A nanobody against a Pseudomonas UspA domain

A tryptophan on one of the target's strands is the landmark of this site, lying among other aromatic residues with charged ones nearby. The target is a UspA domain-containing protein from Pseudomonas, possibly just one domain of it, and the binder is a 120-residue nanobody. Every structure here is computed, and every outcome is inferred from prediction rather than measured.

Target sequence: MQSLMLATDLSSAAEPALRRAAALARKYHCPWFILHVVEDETPQAGQQSAGHLERRMEMLARLAGRAPEIWIEHGDVVDQVMACARWAEVDLLVLGAGSLGGYLRDLPCEMLVVPHARNAKAA

Starting nanobody: EVQLVESGGGLVQAGGSLRLSCAASGFTLSDYSSYWYRQAPGKEREWVAAIQILGITNYADSVKGRFTISRDNSKNTVYLQMNSLKPEDTAVYYCNVFRFGRSRGGANYWGQGTQVTVSS

Predicted structure:
């Protein structure tokens, strides 16, 4: 494994996927990035999402043994996830549980769907 | 030949400043995300700072407000400005750069490290 990505909506319910991605990056000693797609076109929405991940960066780097890249994209979630996976040539896409995986067609890598946190309502 | 060389380390008194440089040759640094890590004797390597391709910067909590990562594309060099240095900043500092997309020349490069020693 040379690299992996996590696509996340930054919700607390998606926390298990985030921790799983970090653990896999540590296991394989590989670079990784976290993608969040902001459907709101305002720059402030992107800045808020980046700030959320920035506040957690030290914890994420400790979990994975290396800092992730943070990728904030604007637009359609499915389109951006597919485009980033293709462009980055990752070996693995990690997702939280939900309906997104059913919309990813012709993904060029392996996909791992991680169940949401206990007591979270599934989408 | 691909090279990534750190410099600018040394001995400095607490409260002082140093600027580390990481000069790249054999590739274009602006195509890569750049990172600084450090390792103190007997401790695990820890992440210090990052600057992504698009210029987004992130810092470990222990260095926020004191350290600044920057990139000068004309010199193919990434920097770490370290102000208000403390004895606990004593470590070997490593430059790391990474680019996704191996079919487009993506790679993971590490420097050899530069020693920073902060005396009280």
């Amino acid at each position: 494994m040379q690299s992996l990505m996590l696509a996340t909506d930054l919700s607390s319910a998606a926390e298990p996927a985030l921790r799983r991605a970090a653990a896999l990056a540590r296991k394989y000693h590989c670079p990784w990035f976290i993608l969040h797609v902001v459907e709101d076109e305002t720059p402030q929405a992107g800045q808020q999402s980046a700030g959320h991940l920035e506040r957690r960066m030290e914890m994420l780097a400790r979990l994975a043994g290396r800092a992730p890249e943070i990728w904030i994209e604007h637009g359609d979630v499915v389109d951006q996830v597919m485009a980033c996976a293709r462009w980055a040539e990752v070996d693995l896409l990690v997702l939280g549980a939900g309906s997104l995986g059913g919309y990813l067609r012709d993904l060029p890598c392996e996909m791992l769907v991680v169940p949401h946190a206990r007591n979270a309502k599934a989408a | 030949e691909v090279q990534l060389v750190e410099s600018g380390g040394g001995l400095v008194q607490a409260g002082g400043s140093l600027r580390l440089s990481c000069a790249a040759s054999g590739f274009t640094l602006s195509d890569y995300s750049s990172y600084w890590y450090r390792q103190a004797p007997g401790k695990e390597r820890e992440w210090v700072a990052a600057i992504q391709i698009l210029g987004i910067t992130n810092y470990a909590d222990s260095v926020k407000g004191r350290f600044t990562i920057s990139r000068d594309n004309s010199k193919n060099t990434v920097y770490l400005q370290m102000n208000s240095l403390k004895p606990e900043d004593t470590a070997v500092y490593y430059c790391n750069v990474f680019r996704f997309g191996r079919s487009r020349g993506g790679a993971n490069y590490w420097g050899q490290g530069t020693q920073v020693t902060v005396s009280s």

Residues are numbered sequentially along each chain, not by an antibody scheme. Each round mutates the parent, meaning the best design so far, and is compared with it.

1. What does changing the binder's Phe100 to Trp do? This CDR3 residue nestles among the target's Ser3, Trp32, Phe33, Glu69, Trp71, Ala88 and Val90. The variant scores far below the parent. It cannot be placed reliably on the target, perhaps because the larger indole does not fit a pocket suited to a phenyl ring.

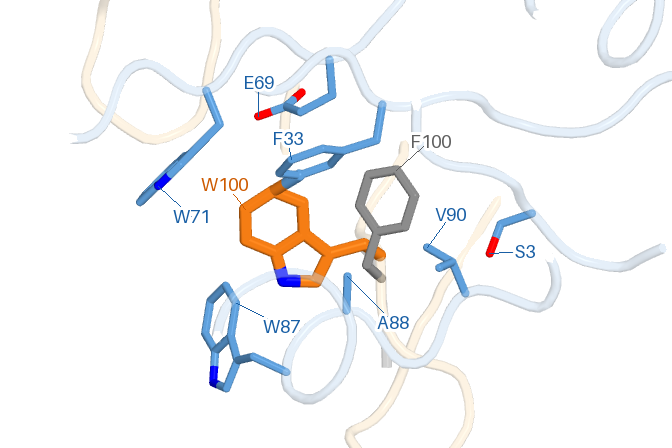
Phe100 to Trp near the target's Phe33, Trp71 and Ala88, with the old side chain gray, the new one orange and target residues blue. Each close-up shows one of several predicted models, with close polar atoms joined by dashes; the text goes by what most predictions agree on, which may be fewer bonds.

2. How does Ile53 to Leu fare? The binder's Ile53, in CDR2, has no lasting contact with the target. The variant ranks higher and becomes the parent. Leu53 stays clear of the target too, although Phe100 now also reaches the target's Pro31. Any effect is probably indirect; the contacts leave it unexplained.

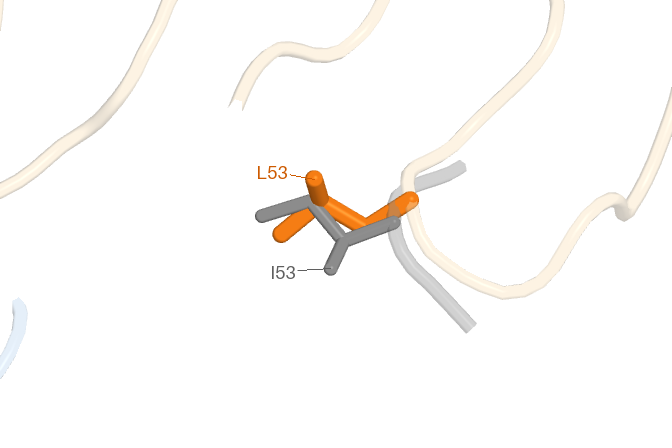
Ile53 to Leu, with no target residue close enough to draw.

3. What follows from changing Arg102 to Gly in CDR3? The arginine lies against the target's Gln2 and hydrogen-bonds to it, forms a salt bridge with Asp91, and bonds through its backbone to Glu89. The mutation is predicted to weaken binding greatly. No dependable complex emerges, suggesting that this parent relies on those side-chain contacts.

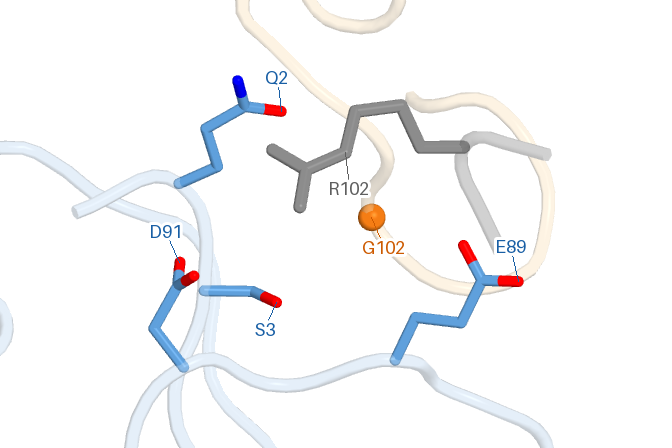
Arg102 to Gly, overlaid on the parent's pose, with the target's Gln2, Glu89 and Asp91.

4. What happens on changing Gly101 to His? This CDR3 glycine shares a backbone-to-backbone hydrogen bond with the target's Ala88. The variant ranks far lower, and its position on the target is uncertain. A bulky side chain may prevent the close approach or backbone shape that this bond needs.

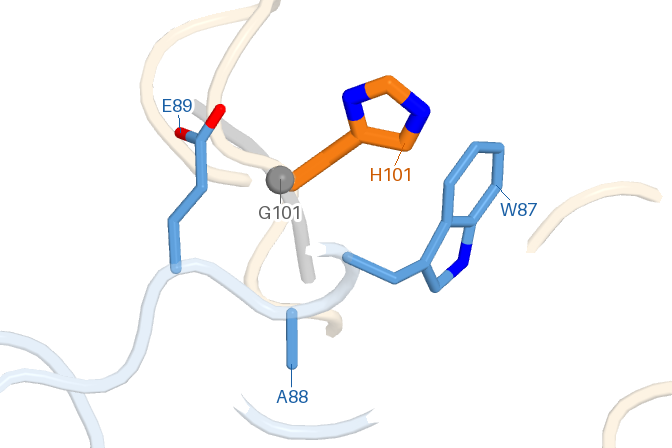
Gly101 to His, overlaid on the parent's pose, with the target's Trp87, Ala88 and Glu89.

5. How do Ile56 to Leu and Arg102 to Gln act together? Ile56, in CDR2, only grazes the target's Glu54, while Arg102 engages Gln2, Glu89 and Asp91. The pair scores far below the parent, with no trustworthy pose. Neutral glutamine cannot keep the salt bridge, a plausible cause, but the two mutations cannot be separated here.

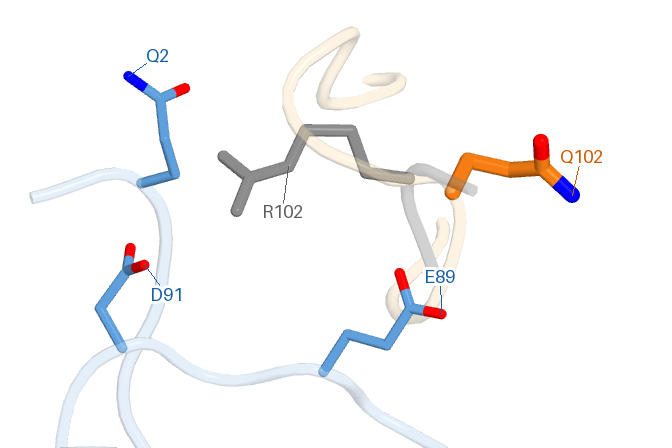
Arg102 to Gln, with the target's Gln2, Glu89 and Asp91.

6. What comes of changing Gly106 to Ser? This CDR3 residue makes no consistent contact with the target. The variant ranks far lower and finds no settled placement. Contacts offer no explanation, though the loop may need backbone angles that glycine adopts most easily.

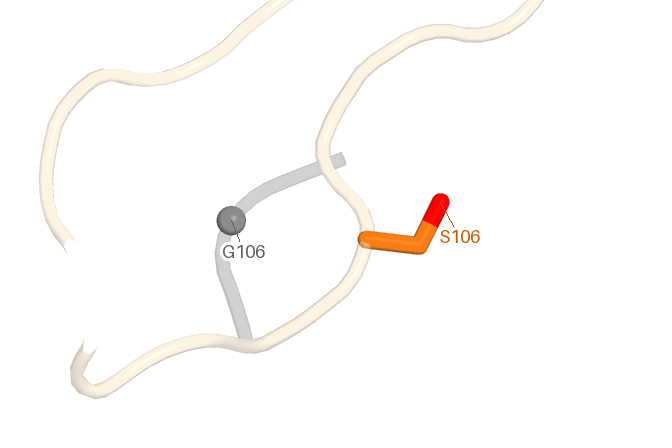
Gly106 to Ser, overlaid on the parent's pose, with no target residue in range.

7. What is the effect of Ser33 to Asp in CDR1? The serine hydrogen-bonds to Glu69, on a target strand. Predicted binding weakens sharply, and the modelled complex becomes unreliable. Aspartate probably replaces a hydrogen-bond donor with a negative charge that repels the glutamate.

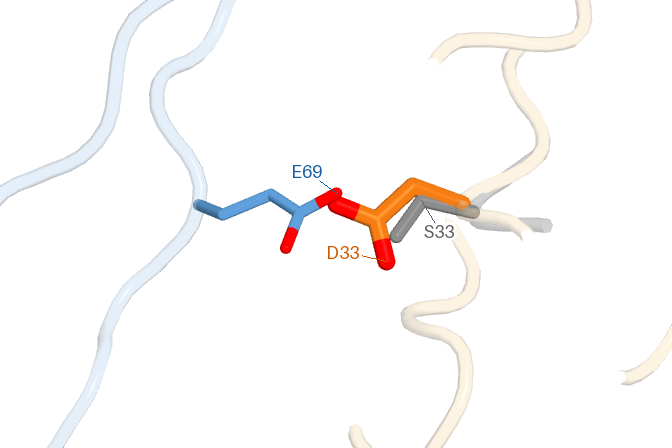
Ser33 to Asp, overlaid on the parent's pose, with the target's Glu69.

8. How does CDR3 respond to Arg102 to Lys with Arg104 to Glu? Arg102 contacts the target's Gln2, Glu89 and Asp91, while Arg104 rests on Trp87 and hydrogen-bonds to its backbone. The variant scores far below the parent and has no convincing pose. Lysine keeps the charge but has less reach, and glutamate brings negative charge toward an acidic patch. Either could be responsible.

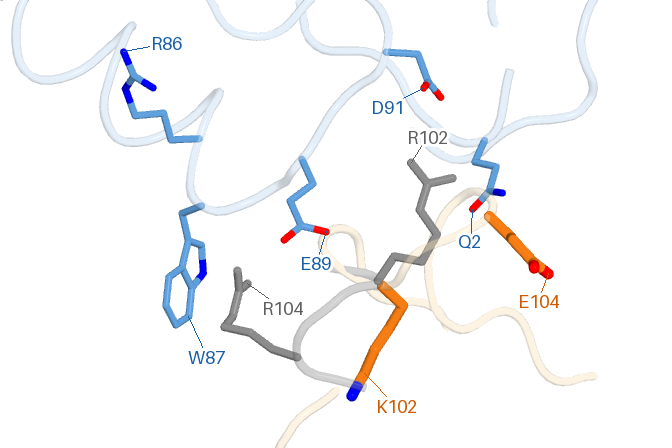
Arg102 to Lys and Arg104 to Glu, overlaid on the parent's pose, with the target's Gln2, Trp87, Glu89 and Asp91.

9. Where does Asn58 to Ile leave the design? This CDR2 asparagine lies against Met57, on a target helix. The variant ranks far lower, with its docking left in doubt. A hydrophobic residue might seem a natural partner for methionine, but isoleucine's branched shape may fit poorly here.

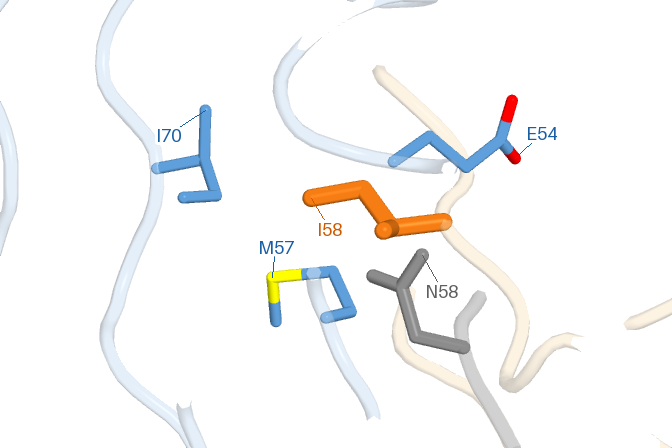
Asn58 to Ile, with the target's Glu54, Met57 and Ile70.

10. What about Phe100 to Met? The binder's ring sits among the target's Ser3, Pro31, Trp32, Phe33, Glu69, Trp71 and Ala88. The mutation is predicted to weaken binding severely, and no clear pose remains. Taken with round 1, this suggests that the pocket selects a flat ring of a particular size, beyond simple hydrophobicity.

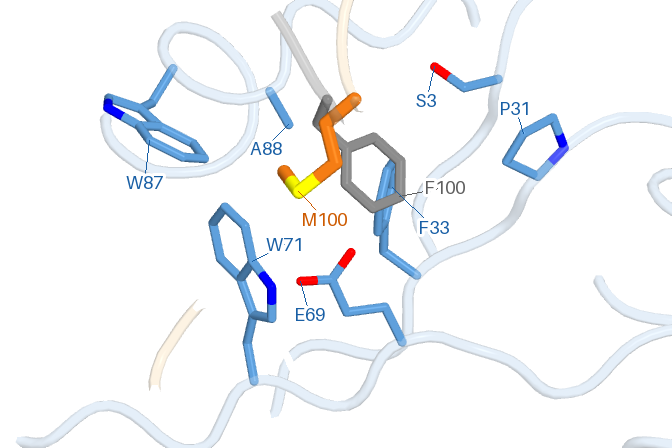
Phe100 to Met, with the target's Pro31, Phe33, Trp71 and Ala88.

11. What results from Asn96 to Asp with Phe98 to Val? In CDR3, Asn96 hydrogen-bonds to the target's Arg66, and Phe98 leans on Pro31. The pair scores above the parent and is carried forward. Asp96 forms a salt bridge with Arg66, Val98 still meets Pro31, and the binder's Asn108 gains a hydrogen bond to Arg66. Meanwhile, Arg102 loses its salt bridge to Asp91, and the hydrogen bonds from Ser103 to Glu89 and from Arg104 to Trp87 disappear. The new charge pairing may outweigh these losses, though neither mutation can be credited alone.

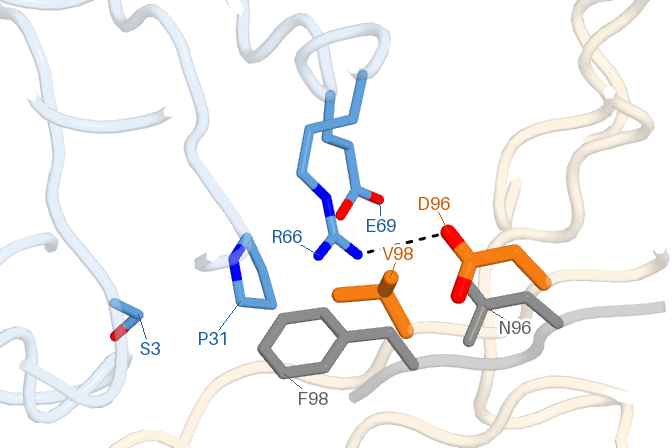
Asn96 to Asp and Phe98 to Val, with the target's Pro31 and Arg66.

12. What does Ala50 to Pro bring? This CDR2 alanine just brushes the target's Met57. The variant ranks far lower. Pro50 makes no persistent contact, and the binder's Asn58 leaves Met57, although Arg102, Ser103 and Arg104 regain some contacts. Proline may distort the backbone that positions CDR2.

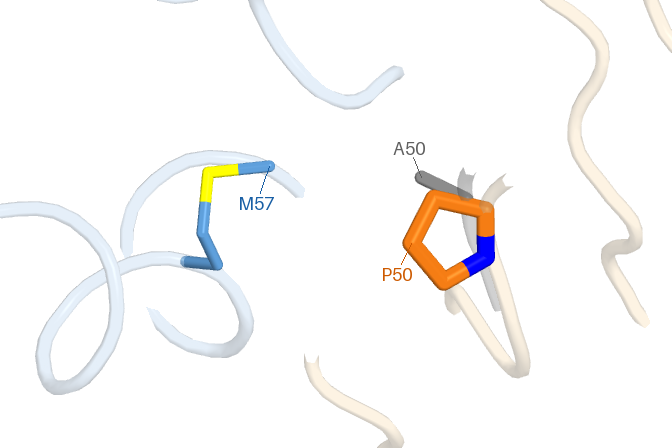
Ala50 to Pro, with the target's Met57.

13. How does Tyr35 to Ile turn out? This CDR1 tyrosine covers Ala67, in a target loop. The variant scores far below the parent and cannot be docked with confidence. The shorter isoleucine probably leaves a gap where the ring lay.

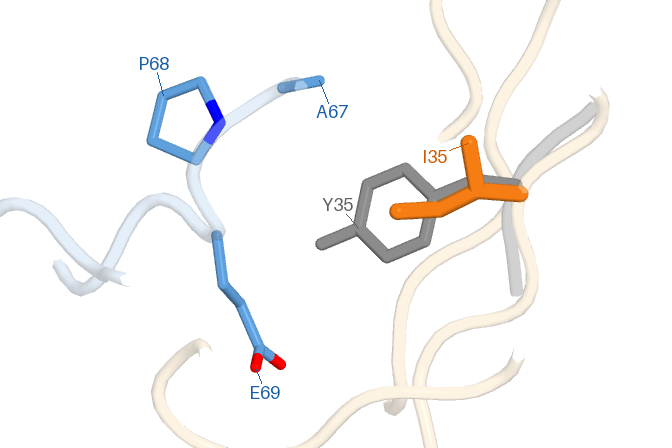
Tyr35 to Ile, overlaid on the parent's pose, with the target's Ala67, Pro68 and Glu69.

14. What does Gly101 to Phe do in this parent? The glycine still pairs its backbone with that of the target's Ala88. Predicted binding weakens greatly. Phe101 settles against Trp87, but the backbone bond goes, Phe100 loses Trp71, and the binder's Glu46 comes near the like-charged Glu58 of the target. As with histidine, added bulk seems to disturb the seating of CDR3.

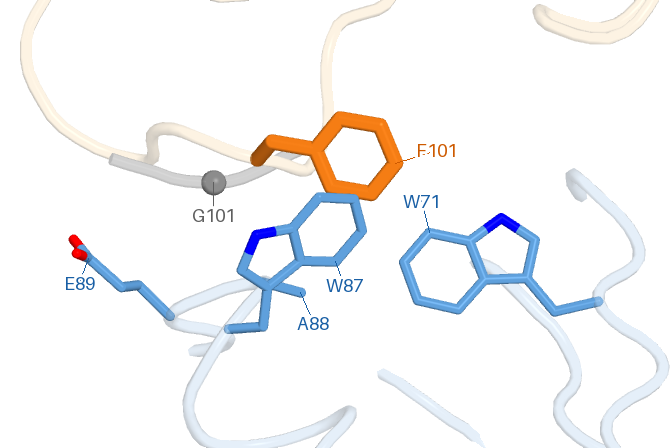
Gly101 to Phe, with the target's Trp71, Trp87 and Ala88.

15. How does Arg102 to Gly fare in the present parent? The arginine now only skims the target's Trp87 and Glu89. The variant ranks higher and becomes the parent. Gly102 has the same faint contacts, so the gain has no direct explanation. The contrast with round 3 suggests that the arginine became dispensable once its salt bridge was gone.

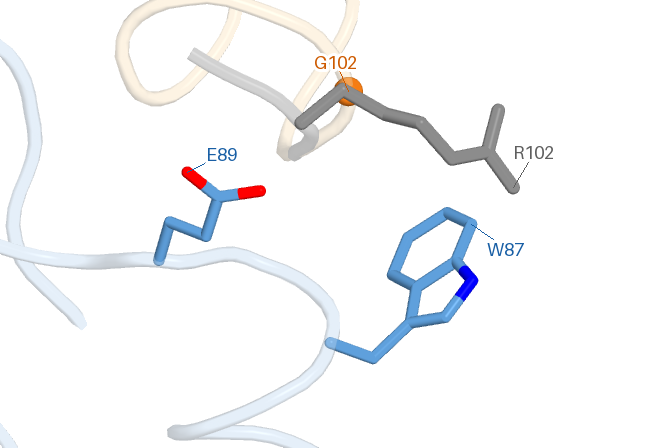
Arg102 to Gly, with the target's Trp87 and Glu89.

16. What is the result of Asp96 to Thr? The binder's aspartate forms a salt bridge with the target's Arg66. The variant scores far below the parent, with no credible placement. Threonine is uncharged and branched, so it probably can neither keep the bridge nor match the earlier asparagine's hydrogen bond.

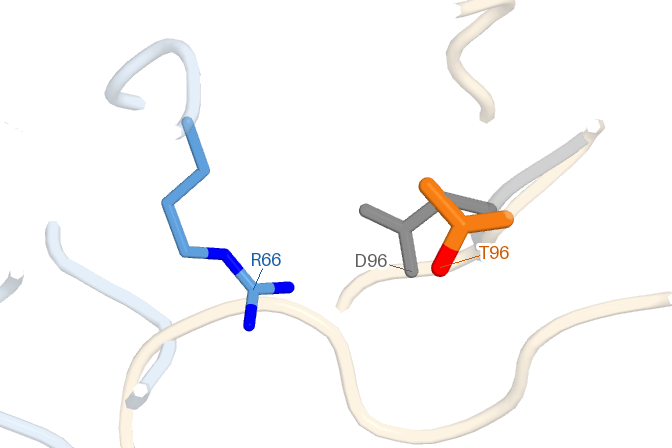
Asp96 to Thr, overlaid on the parent's pose, with the target's Arg66.

The best design comes from round 15 and carries Ile53 to Leu, Asn96 to Asp, Phe98 to Val and Arg102 to Gly. It ranks far higher than the start, and its interface is predicted with confidence.

Final sequence: EVQLVESGGGLVQAGGSLRLSCAASGFTLSDYSSYWYRQAPGKEREWVAAIQLLGITNYADSVKGRFTISRDNSKNTVYLQMNSLKPEDTAVYYCDVVRFGGSRGGANYWGQGTQVTVSS

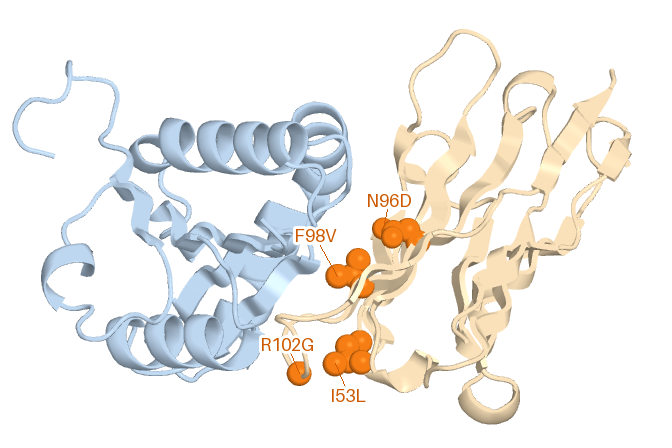
The final complex, with the target pale blue, the binder pale orange and the side chains that differ from the start as orange spheres.

For this target, the predictions favor a binder with Phe100 in the pocket around the target's Phe33 and Trp71, followed by Gly101 to pair with the backbone of Ala88. They favor an acidic residue at binder position 96 facing Arg66, alongside Val98 on Pro31, a small hydrogen-bond donor at 33 for Glu69, and Tyr35 over Ala67. The binder's Asn58 meets Met57, and its framework residues Tyr37 and Trp47, never varied, cover the Arg66 loop and the neighboring helix. The predictions disfavor bulk at 101, negative charge at 33, proline at 50, isoleucine at 35 or 58, and serine at 106. Position 102 depends on context: arginine is favored while it reaches the target's Asp91, and glycine once that contact is gone.